Interviewer: The target is a DUF1902 domain-containing protein from Pseudomonadota.

Target sequence: MNPVIVVKAAFDAEAGVWIIESSDVHGLRIEAPTLEALVERIPVAIQDLLGTDLSDDALIDTPIEVIAHAGTRVRLSLAA

Starting binder: SNFRLFTIFLRLSIDVEMENLSEKESEKEAEIIRKELAKRYGVSEENVTPEPVRAGSGGKTSWKVTVVTVRKYYVKNN

Predicted structure:
Amino acid sequence: MNPVIVVKAAFDAEAGVWIIESSDVHGLRIEAPTLEALVERIPVAIQDLLGTDLSDDALIDTPIEVIAHAGTRVRLSLAA
Amino acid sequence: SNFRLFTIFLRLSIDVEMENLSEKESEKEAEIIRKELAKRYGVSEENVTPEPVRAGSGGKTSWKVTVVTVRKYYVKNN
Repeated sequence: MNPVIVVKAAFDAEAGVWIIESSDVHGLRIEAPTLEALVERIPVAIQDLLGTDLSDDALIDTPIEVIAHAGTRVRLSLAA
Repeated sequence: SNFRLFTIFLRLSIDVEMENLSEKESEKEAEIIRKELAKRYGVSEENVTPEPVRAGSGGKTSWKVTVVTVRKYYVKNN
């Protein structure tokens, strides 16, 4: 049974970037200006950290659950 | 094949503080939030679900917004 890799991400408001808060994969460190960019970098970084274990099947799906959290402010316009 | 497949299941939760608070919620407020947060976080509006969150006592409201996406990435083997 292959467990799902869990990665937790958060927006660091002081730095203005998304960061990895925690990860099942040790050493995973990514900073990105958008969540989309962070998510795009996760598979490559995980493969770089773990890539020596895939001897004969490049099509085996590696599921990753990304749990992300942010707080933000939205300005509402009063139309009337 | 020289590629490894990753399936990313994204669950994004956003706590929204409202500036210029409205006395009541409306579909217009939800739509403004949906459009703004989709733009802000780079996701499709259809994957964004805003829900008003009632404060315990009183009429003050904030929003909780959930984004759920699934995307496949193919990465070249080293």

Designer: All structures and binding effects here come from computation, not measurement.

Interviewer: What does the first step, Arg34Lys/Tyr73Arg in the binder, do?

Designer: It is expected to enhance affinity, and becomes the template for further replacements. Tyr73 lies against Val39, Glu40 and Pro43 of the target helix, while arginine keeps only Pro43. Its positive charge may suit the nearby target Glu40. Position 34 has no lasting contact either way, but neither replacement is tested alone.

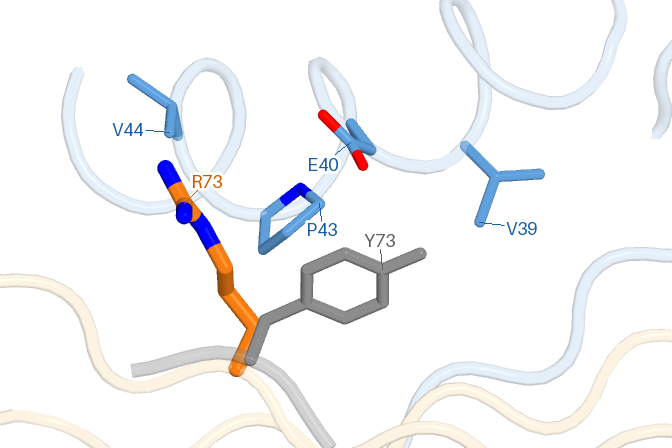
Tyr73Arg, with the old side chain gray, the new one orange, and target Val39, Glu40, Pro43 and Val44 blue. Here and below, any dashes link polar atoms that lie close in one sampled model; the text counts only contacts that most of the models share.

Interviewer: How about Leu5Gln/Phe9His/Glu19Phe?

Designer: That is predicted to destabilize the complex, so the template stays. Gln5 hydrogen-bonds to target Asp61 but gives up leucine's contact with target Leu59. His9 preserves the backbone pairing. Phe19 rests against target Arg75, where glutamate forms a salt bridge, so lost charge pairing may contribute.

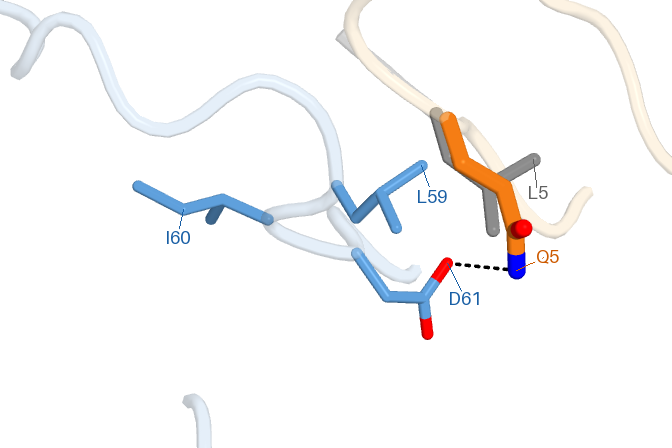
Leu5Gln beside target Leu59, Ile60 and Asp61.

Interviewer: And Leu21Ile/Tyr41Phe?

Designer: By the model, this variant is less likely to bind. Position 21 loses its contact with target Leu78. Phe41 nestles against target Phe11, Trp18, Ala70 and Thr72, whereas tyrosine only grazes Ala70. Given that gain, the contacts don't readily explain the result.

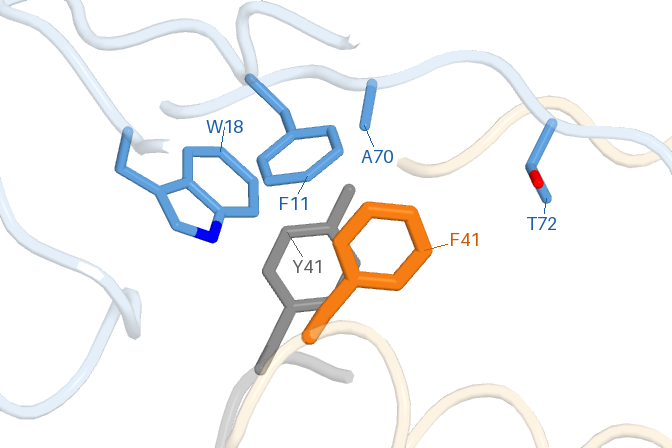
Tyr41Phe near target Phe11, Trp18, Ala70 and Thr72, with the old binder overlaid on the new pose.

Interviewer: What happens with Val65Phe/Lys72Arg?

Designer: Predicted affinity is essentially unchanged, and the template is kept. Neither residue at 65 engages the target consistently. Arg72 loses only lysine's glancing contact with target Asp61 and retains the charge, which may be why it is tolerated.

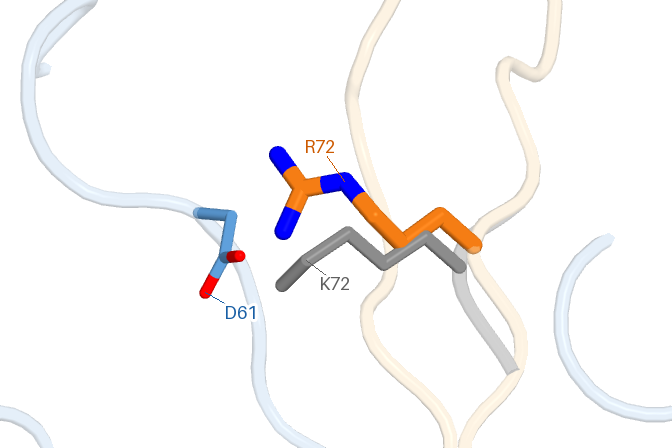
Lys72Arg beside target Asp61.

Interviewer: What about Leu5Pro/Lys39Glu/Val65Phe?

Designer: This step is predicted to stabilize the complex, and all three replacements enter the template. Pro5 gives up leucine's contacts with target Leu59 and Ile60 but keeps Asp61 and the backbone bond to Thr62. Proline's ring restricts the backbone, perhaps steadying this end of the strand. Binder Ile8 also gains contacts with target Val39, Ile64 and Val66. Binder positions 39 and 65 remain unengaged, though the credit can't be divided.

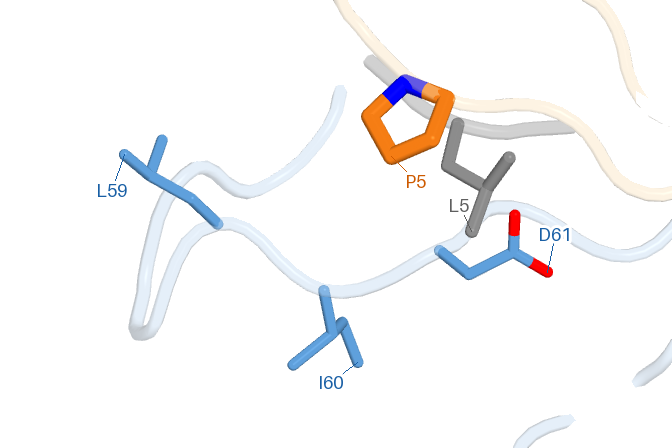
Leu5Pro beside target Leu59, Ile60 and Asp61.

Interviewer: How does Phe6Glu/Asp15Tyr fare?

Designer: It is expected to reduce affinity sharply. Phe6 sits among target Pro43, Leu54, Thr62 and Ile64, a largely nonpolar patch that probably suits a charge poorly, and glutamate holds none of them. Tyr15 reaches target Ile67 and His69, but the binder shifts, and this position's backbone partners slip from Ala70 and Thr72 to Ala68 and Ala70.

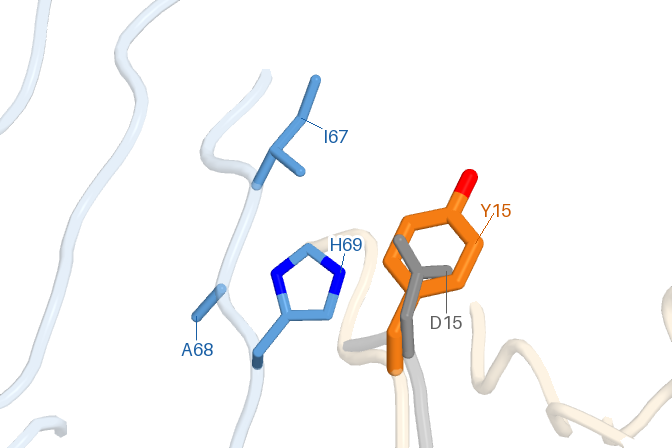
Asp15Tyr near target Ile67, Ala68 and His69, with the old binder overlaid on the new pose.

Interviewer: And Phe9Glu/Glu17Leu/Val75Pro?

Designer: Binding becomes far less likely, by the model, and no reliable arrangement emerges. In the template, Phe9 and Glu17 pair with the target backbone, while Val75 touches target Pro43, Val44 and Gln47. Proline could distort the strand at 75, but that is conjecture.

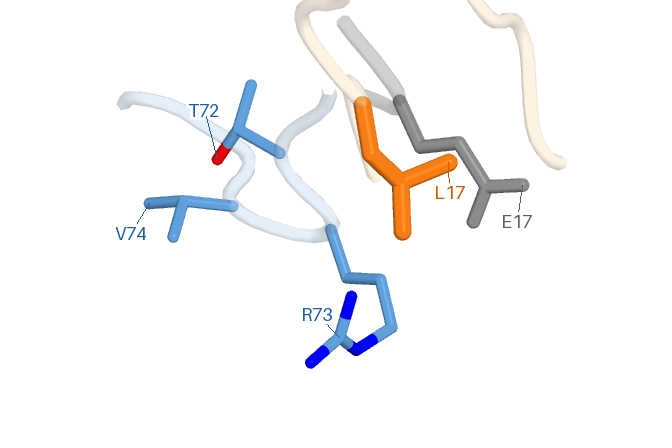
Glu17Leu near target Thr72, Arg73 and Val74, with the variant overlaid on the template's pose.

Interviewer: What does Thr7Lys/Lys76Ser do?

Designer: It is predicted to destabilize the complex severely, leaving the binder's placement uncertain. Thr7 hydrogen-bonds to target Asp61 and pairs with the backbone of Thr62 and Ile64, whereas binder Lys76 only brushes target Gln47. Losing the short, strand-favoring threonine is a plausible cause, even though lysine might seem a good partner for aspartate.

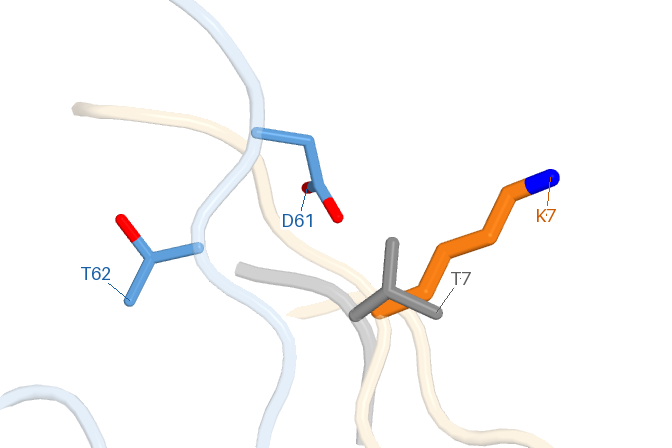
Thr7Lys near target Asp61 and Thr62, with the variant overlaid on the template's pose.

Interviewer: How about Pro5Leu/Val16Ala/Ile33Leu?

Designer: Expected affinity falls. Leu5 makes the same contacts as proline, the smaller Ala16 loses valine's hold on target Thr72, and Leu33 newly reaches target Leu76. Lost packing at 16 or lost rigidity at 5 may outweigh that gain.

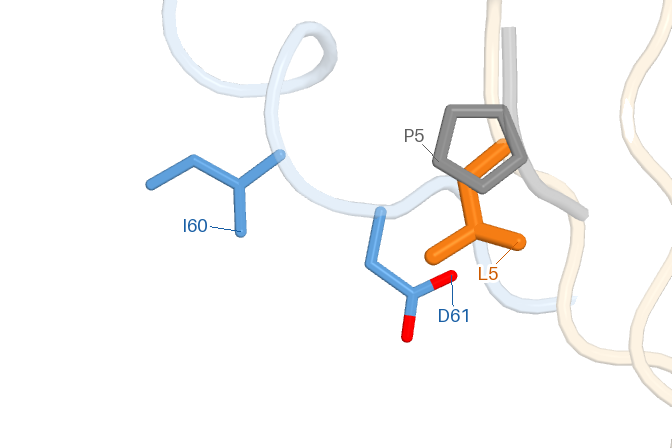
Pro5Leu beside target Ile60 and Asp61.

Interviewer: And Phe9His/Leu21Gln?

Designer: The model makes this one much less likely to bind. His9 keeps the backbone bonds and adds contact with target Glu65, and Gln21 meets target Leu76 more fully than leucine does. Those local changes don't explain the drop, though binder Arg4 and Pro5 lose hydrogen bonds elsewhere.

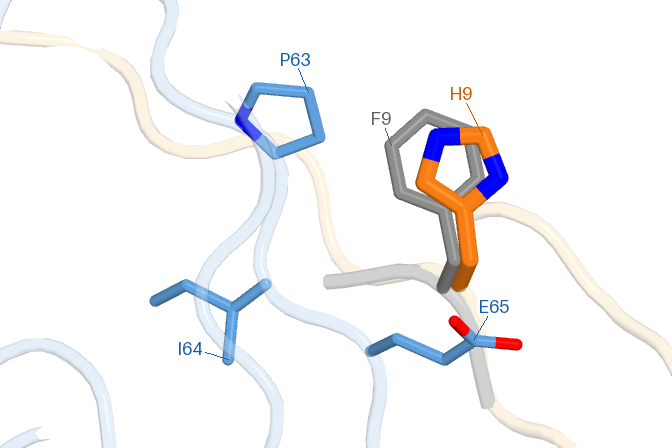
Phe9His beside target Pro63, Ile64 and Glu65.

Interviewer: What comes of Phe6Pro/Arg40Ile/Val75Thr?

Designer: A large loss of affinity is predicted. The binder shifts, and Pro6 touches only target Gln47, leaving phenylalanine's patch. Ile40 contacts target Glu36, Leu78 and Ala79 but cannot keep arginine's salt bridge to Glu36. Thr75 loses valine's contacts with the target helix. Several anchors seem to go together.

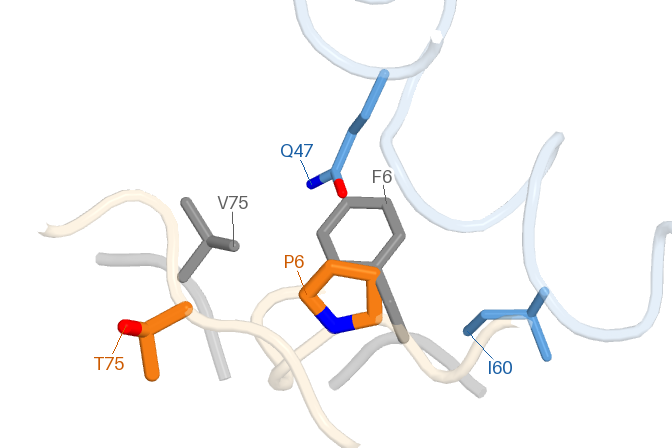
Phe6Pro/Val75Thr near target Gln47 and Ile60, with the old binder overlaid on the new pose.

Interviewer: What about Lys72Tyr/Asn77Gln?

Designer: This pair is predicted to destabilize the complex greatly. In the current template, Lys72 forms a salt bridge with target Asp61, which neutral tyrosine cannot replace. Asn77 hydrogen-bonds to target Gln47, while the longer glutamine hardly meets it. These polar links may help secure the start of the binder's first strand, which also loses contacts.

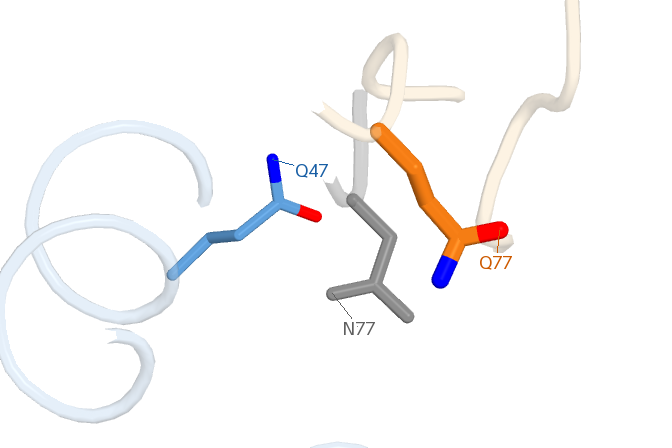
Asn77Gln beside target Gln47.

Interviewer: And Thr7Ser/Leu12Val/Leu21Val?

Designer: Affinity is expected to drop steeply. Ser7 keeps a backbone bond to target Asp61 but loses the pairing with Thr62 and Ile64. Val12 retains target Leu35 and adds Val39, yet gives up Trp18 and Ala68. Position 21 stays marginal. The shorter side chains probably support the paired strand less well.

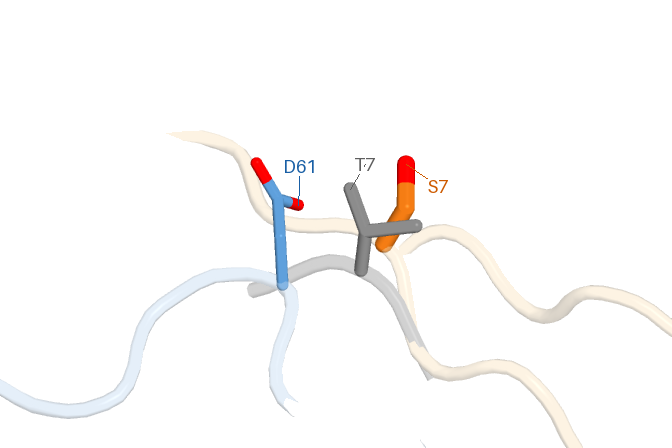
Thr7Ser near target Asp61, with the old binder overlaid on the new pose.

Interviewer: How does Arg4Ile/Arg40Ala do?

Designer: It is less likely to bind, by the model. Arg4 hydrogen-bonds to target Gln47 and the Ser55 backbone, whereas isoleucine offers only packing, against Gln47, Leu59 and Ile60. Ala40 loses the salt bridge to target Glu36. The new packing apparently doesn't repay the polar losses.

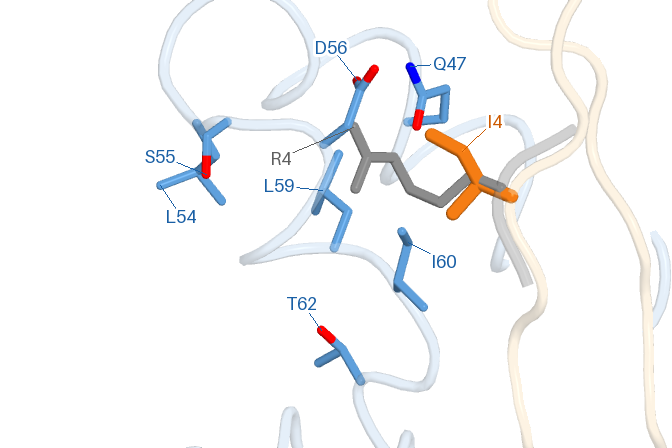
Arg4Ile among target Gln47, Leu54, Ser55, Asp56, Leu59, Ile60 and Thr62.

Interviewer: What about Phe6Trp/Met18Tyr/Ile33Met?

Designer: Predicted stability is about the same, so the template stands. Trp6 keeps target Pro43 and Ile64, trades Leu54 and Thr62 for Ile5, Ile46 and Leu59, and hydrogen-bonds to Gln47, suggesting that the patch accepts a larger ring. Position 18 moves from target Arg75 to Val74 and Leu76, while binder position 33 stays unengaged.

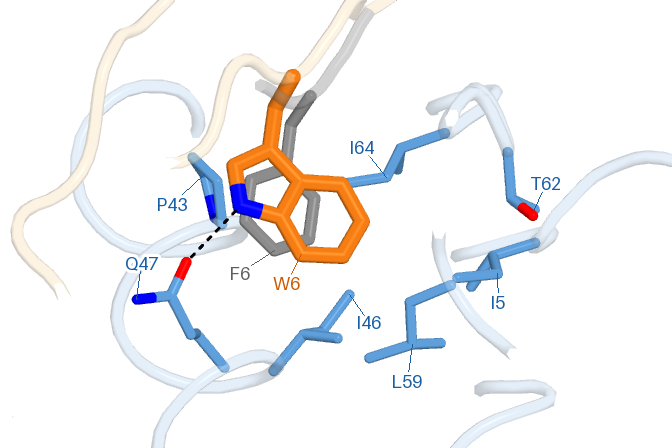
Phe6Trp among target Ile5, Pro43, Ile46, Gln47, Leu59, Thr62 and Ile64.

Interviewer: And Arg4Ile/Phe6Glu?

Designer: That is expected to reduce affinity greatly. The binder shifts, Ile4 keeps none of arginine's contacts, and Glu6 leaves the nonpolar patch, merely skimming target Ile60. Every step that removes the aromatic ring at 6 displaces the binder, which suggests an anchoring role, although other replacements always accompany it.

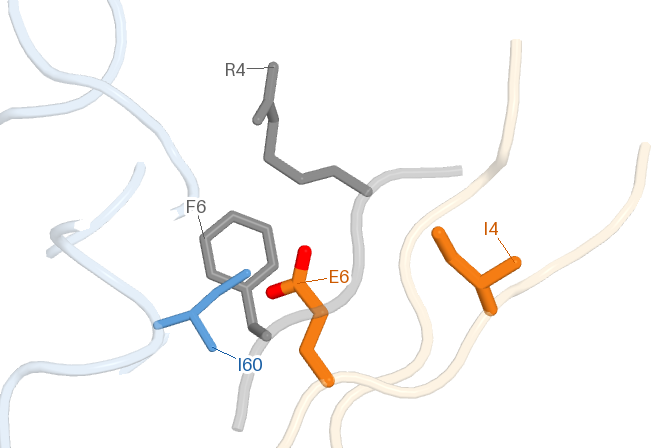
Arg4Ile/Phe6Glu near target Ile60, with the old binder overlaid on the new pose.

Interviewer: Which design comes out best overall?

Designer: The template carrying Leu5Pro/Arg34Lys/Lys39Glu/Val65Phe/Tyr73Arg. It is predicted to bind better than the starting binder, with a confidently modelled interface in which its Arg73 forms a salt bridge with target Glu40.

Final sequence: SNFRPFTIFLRLSIDVEMENLSEKESEKEAEIIKKELAERYGVSEENVTPEPVRAGSGGKTSWKFTVVTVRKRYVKNN

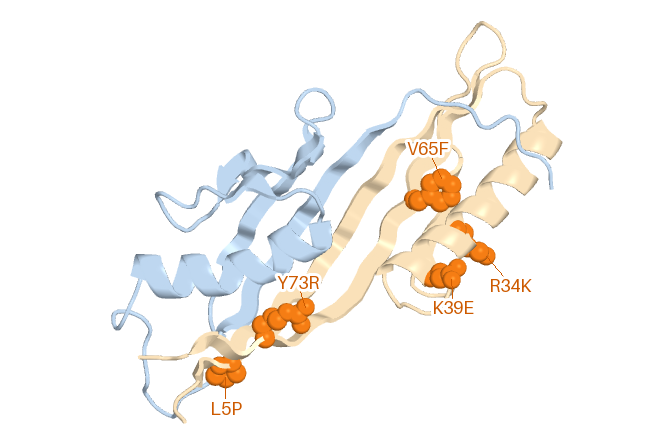
The final complex, with the target pale blue, the binder pale orange, and side chains that differ from the start as orange spheres.

Interviewer: So what does this target want from a binder?

Designer: The predictions favor a long strand, binder positions 5 to 17, paired backbone to backbone with the target from Thr62 to Arg75. Along it, they favor an aromatic ring at 6, threonine at 7, and nonpolar Ile8, Leu10 and Leu12 covering the surface between the target's helix and strand. Proline appears to suit position 5, and Val75 adds packing against that helix.

Around this core, they favor positive side chains at binder positions 40, 72 and 73, facing target Glu36, Asp61 and Glu40 respectively, and hydrogen-bonding ones at 4 and 77 for target Gln47. Because the replacements come in groups, each preference is an inference. With that caution, the predictions argue against glutamate or proline at 6, trimming the side chains at 7 and 12, and trading salt bridges or hydrogen bonds for extra nonpolar contact.